Fitting a minibinder to a phytanoyl-CoA dioxygenase family protein

How does a small protein cover a surface that mixes greasy side chains, available backbone groups and charges? It must bury the first while finding polar partners for the rest. That is the problem posed by this site on a phytanoyl-CoA dioxygenase family protein from Bacteroidota.

Target sequence: MKDLIRLVGNEDYFLTKAIYFDKPKTSNWFVSYHQDLSISVNQKEDLPGYTKWTEKRGQIGVIPPVSILENIITLRIHLDDTTEKNGALKVIPTSHNSGILRKESISLTNEVICNVKRGSAMLMKPLTMHASGRSQGNSNRRVIHLEFSSEQLLPPLEWRERMPIFV

Starting binder, 77 residues: MSDIYIIEIRRDDKGRLRVSIVSASPNRRKIKEFVIDPNNPEAQRFEDGLLLLRGINLPGLSKDEKERIISELRKLI

All structures and binding changes here are computed, and none has been observed in an experiment. Each candidate is compared with the parent, the best design so far. Mutations are always in the binder, and target residues are marked as such.

1. Could P26K/G49S give the binder a tighter hold on the target? Prediction: yes, a tighter hold. Loop residue P26 rests against target V112, whereas K26 only grazes target N110. In the first helix, S49 adds a hydrogen bond to the backbone of target M1, which glycine merely brushes, although L52 loses its contact there. The new bond plausibly helps, but neither mutation is tested alone. Both are carried forward.

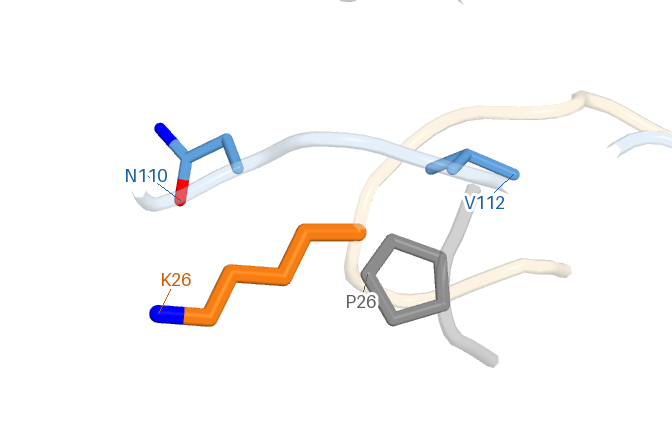
P26K near target N110 and V112, with the old side chain gray, the new one orange and target residues blue. Dashes in these pictures mark polar contacts in a single prediction; only those that persist from model to model count as bonds in the text.

2. Does E8V/I9M/I56Y/L73R favour binding or disfavour it? Prediction: it disfavours it. In the loop after the first helix, Y56 gains hydrogen bonds to the backbone of target T16, K17 and A18 but gives up isoleucine's contact with target L146. R73 brings charge against nonpolar target I77 and L79, and binder R68 now lies near target R142. Those charges may outweigh the new bonds. On the first strand, V8 changes little and M9 bonds through its backbone to target S120. The parent stays.

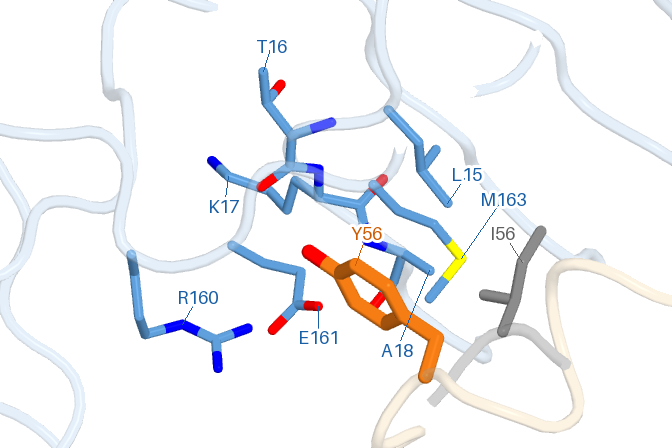
I56Y among target L15, T16, K17, A18, E161 and M163.

3. Suppose we introduce I4P: what happens to binding? Prediction: binding increases. Just before the first strand, proline keeps isoleucine's contact with target V91 and trades target T128 for M124. Binder M1 also settles against target L123 and M124. The ring may suit this nonpolar patch while stiffening the approach to the strand. I4P joins the parent.

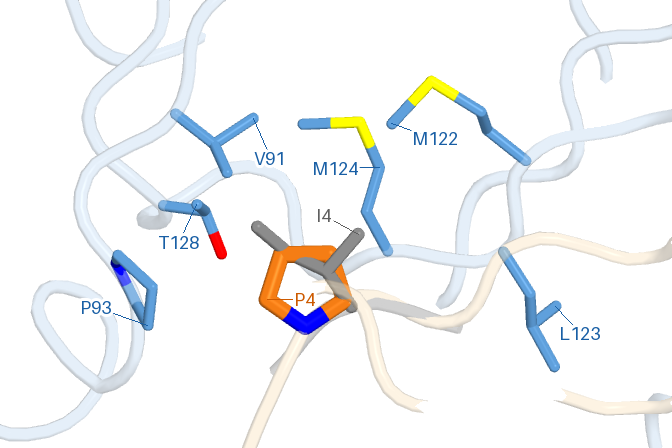
I4P beside target V91, M122, M124 and T128.

4. What does I7F/S49F/I56A/L58M mean for target engagement? Prediction: probably much weaker engagement. F7 reaches more nonpolar surface but loses the strand's hydrogen bond to target S120. F49 replaces serine's bond to target M1 with packing. A56 only skims target L15 and M163, which isoleucine covers, and M58 exchanges target I144 for I19 and Y20. Added bulk apparently fails to repay these losses, and the parent stays.

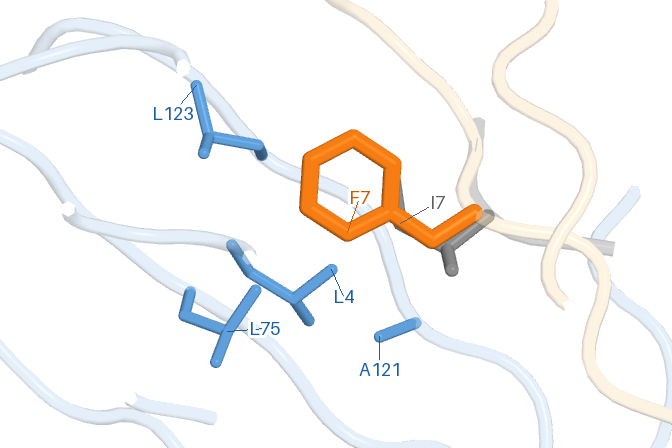
I7F with target L4, L75, A121 and L123.

5. Can we check whether P4K/I6N gives the target a stronger partner than the parent? Prediction: no, a far weaker one. In the parent, P4 lies against target V91 and M124, and strand residue I6 against target C114. The candidate has no reliable modelled placement, so its contacts cannot be read. Putting polar groups at both nonpolar contacts is a likely cause. Neither mutation is kept.

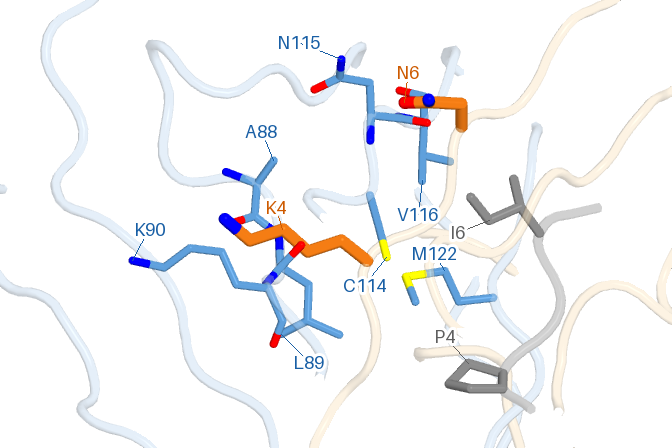
P4K/I6N laid onto the parent's pose, near target L89, C114, V116 and M122.

6. Would I7L/P59N leave the binder binding any differently from the parent? Prediction: yes, much more weakly. L7 retains isoleucine's contacts, and loop residue N59 meets target I19 where proline grazes target A18. Elsewhere, Y5 loses target V8, and I21 loses target L4 and L7. Contacts at the mutated positions do not explain the drop, though a subtle shift of the strands might. The parent stays.

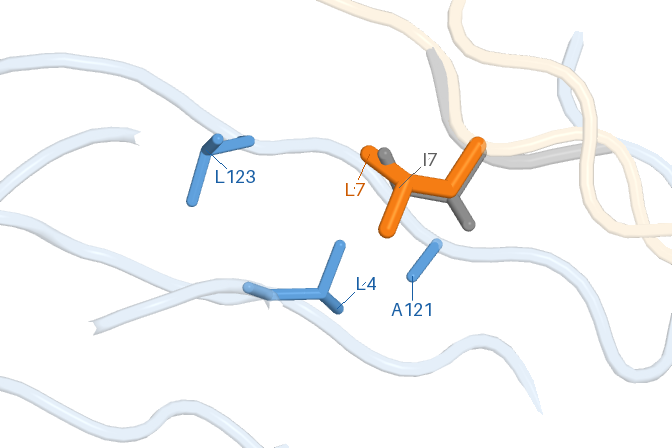
I7L against target L4, A121 and L123.

7. Could I9H/L53Y tighten the binder's hold? Prediction: no, a much looser hold. H9 bonds to the backbone of target G119 in place of the strand's bond to target S120. In the first helix, Y53 touches target I144 just as leucine does. However, Y5 and I6 lose their packing on target V8 and C114, and binder R45 approaches target R6, a like charge. The larger rings may unsettle the fit, and both are dropped.

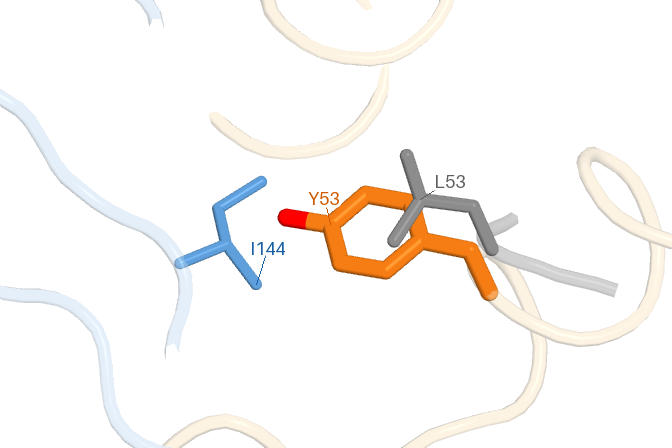
L53Y next to target I144.

8. Does S2E/I9V/G55D/I56V favour binding or disfavour it? Prediction: it favours it. V9 preserves the backbone bond to target S120, and V56 still covers target L15 and M163 while releasing L146. At the end of the first helix, D55 lies against target M163, which glycine scarcely reaches. E2 now brushes target H96. S49 gains a bond to the backbone of target K2, though R45 loses its salt bridge to target D3. No mutation can be credited individually, and all four enter the parent.

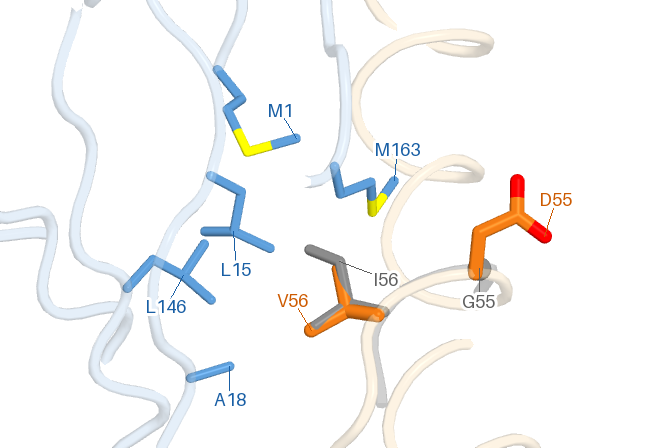
I56V and G55D near target M1, L15, A18, L146 and M163.

9. Suppose we make P4Q/E8Q/L53K/L73V: what happens to binding? Prediction: binding decreases sharply, and no trustworthy bound arrangement emerges. The parent's P4 nestles against target V91, M122 and M124, and L73 in the second helix covers target I77 and L79. E8 and L53 make only glancing contact. Shrinking one nonpolar side chain and making two others polar could be costly, but the blame cannot be divided. The parent stays.

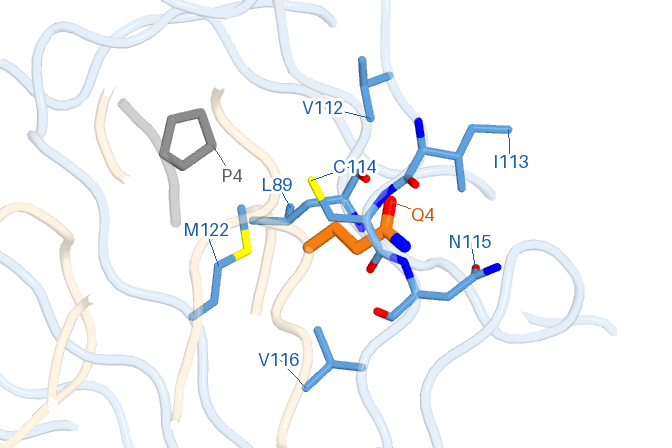
P4Q laid onto the parent's pose, near target L89, V112, C114 and M122.

10. What follows from A24G/K32R/E72I/L76F for target engagement? Prediction: probably much weaker engagement. In the second helix, isoleucine cannot replace the salt bridges from E72 to target R118 and R142, while F76 keeps leucine's contacts. R32 draws back from target L7, G24 remains peripheral, and S49 loses its bonds to target M1 and K2. Leaving the arginines without their acid is a plausible cause, though not an isolated one. Nothing is kept.

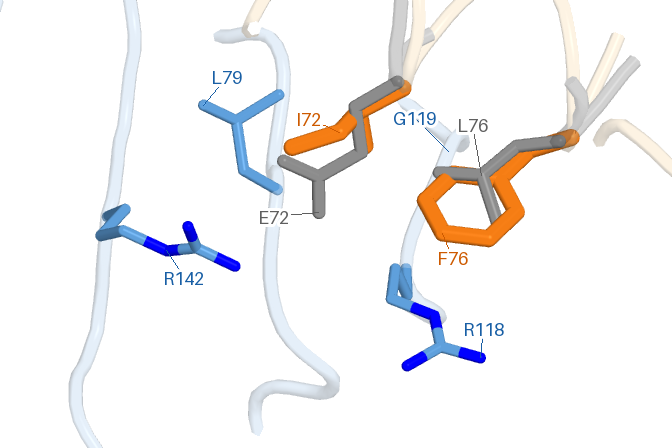
L76F and E72I with target L79, R118, G119 and R142.

11. Does M1V/D3E/F34N/R45N offer the target a stronger partner than the parent? Prediction: no, a far weaker one. V1 loses the backbone bond to target H96. E3 bonds to that histidine but forfeits aspartate's bonds to target K125 and T128. N34, on the third strand, abandons phenylalanine's contact with target D3, and N45 loses an already faint one. These losses may add up, and the parent stays.

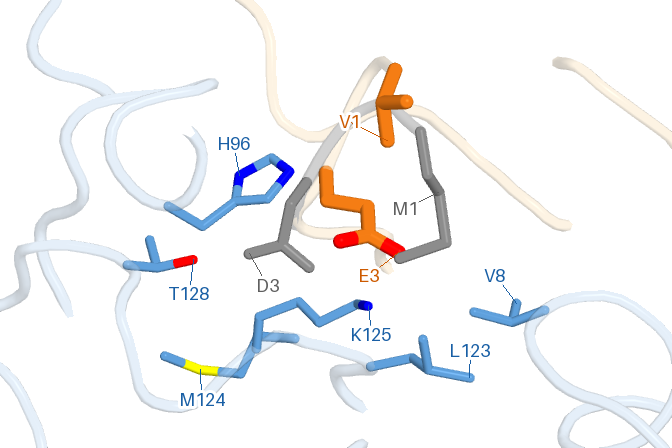
D3E and M1V near target H96, M124, K125 and T128.

12. Would K32A/L58F make the binder bind any differently? Prediction: yes, more weakly. Alanine removes the lysine chain that lies against target L7. In the loop, F58 extends leucine's contacts with target A18 and I19 to Y20, I144 and L146, but I69 loses target L79 and S49 loses target K2. Broader packing in one place does not seem to cover the losses elsewhere. Both mutations are dropped.

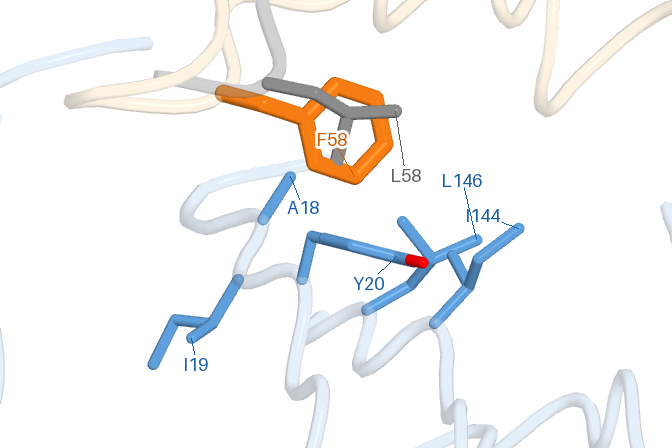
L58F among target A18, I19, Y20, I144 and L146.

13. Could L53K alone give a tighter hold? Prediction: no, a much looser hold. Leucine only grazes target L146, and lysine finds no steady partner. Nearby, D55 loses target M163 and V56 loses target L15. A charge beside this nonpolar surface may displace the helix end and loop, so even a lightly touching residue can matter. L53 stays.

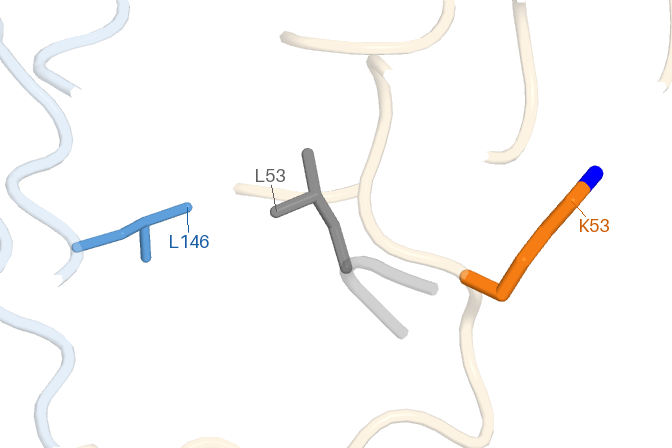
L53K near target L146.

14. Does D3G/L58F favour binding or disfavour it? Prediction: neither, it seems. Glycine surrenders aspartate's hydrogen bonds to target T94, K125 and T128. Meanwhile F58 again spreads over its wider patch, and binder M1 packs against target I73, L123 and M124. Either these gains offset the loss, or the D3 network matters less than its appearance suggests. The parent stays.

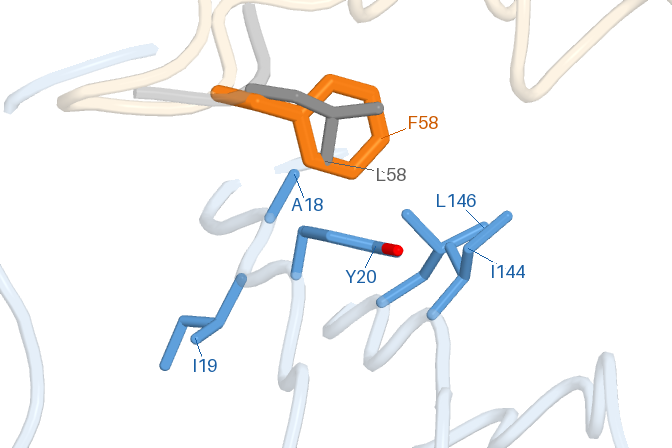
L58F with target A18, I19, Y20, I144 and L146.

15. Suppose we introduce M1F/E2L/D3Q/D55V: what happens to binding? Prediction: binding decreases greatly, with no dependable placement on the target. In the parent, M1, E2 and D3 all meet target H96, and D55 touches target M163. Removing three acids and enlarging the first residue may disturb both regions, but there are no new contacts to test that idea. The parent stays.

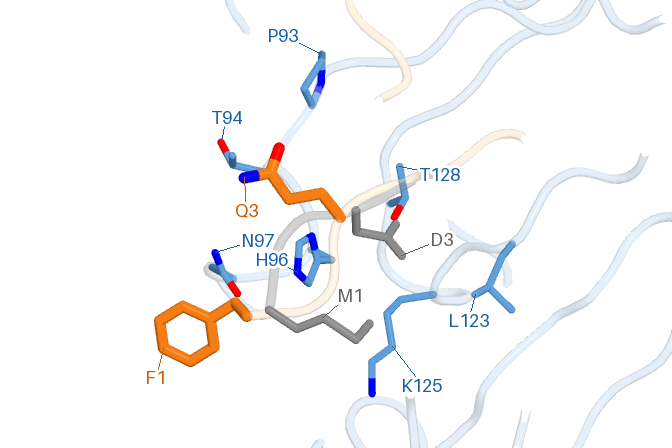
D3Q and M1F laid onto the parent's pose, near target T94, H96, K125 and T128.

The best design is candidate 8, carrying S2E/I4P/I9V/P26K/G49S/G55D/I56V. It is predicted to bind far better than the start, with a confidently modelled interface.

Final sequence: MEDPYIIEVRRDDKGRLRVSIVSASKNRRKIKEFVIDPNNPEAQRFEDSLLLLRDVNLPGLSKDEKERIISELRKLI

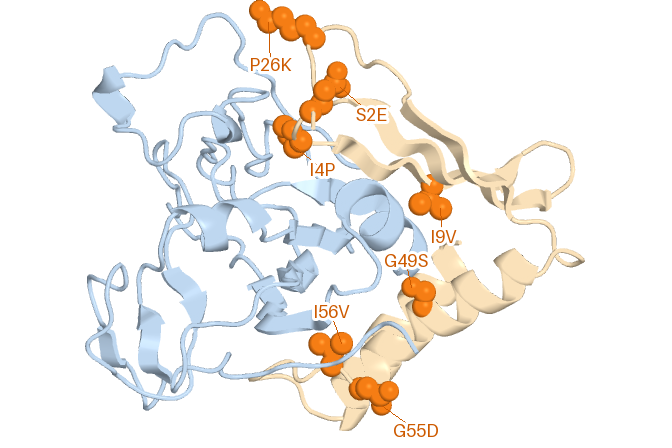
The final complex, with the target pale blue, the binder pale orange and side chains that differ from the start as orange spheres.

What, then, does this target want? The predictions favour a binder strand whose Y5, I7 and V9 backbones pair with target L123, A121 and S120. Proline at binder position 4 suits target V91, M122 and M124, and the best design keeps branched nonpolar side chains at 6, 7 and 9. Its helices and connecting loop supply moderate-sized aliphatic residues: L53, V56 against target L15 and M163, L58 against target A18 and I19, and I69 and L73 around target L79.

Polar groups are favoured where they have partners: a small donor at binder position 49 for the backbone of target M1 and K2, and an acid at 72 for target R118 and R142. Binder D3 is well connected but appears replaceable alongside L58F.

The clearest thing to avoid is lysine at binder position 53. Polar residues at 4 and 6, aromatics at 7, 49 and 56, and trimming K32 or F34 also accompany weaker predicted binding, though only in combinations. Extra contacts alone do not ensure a better prediction.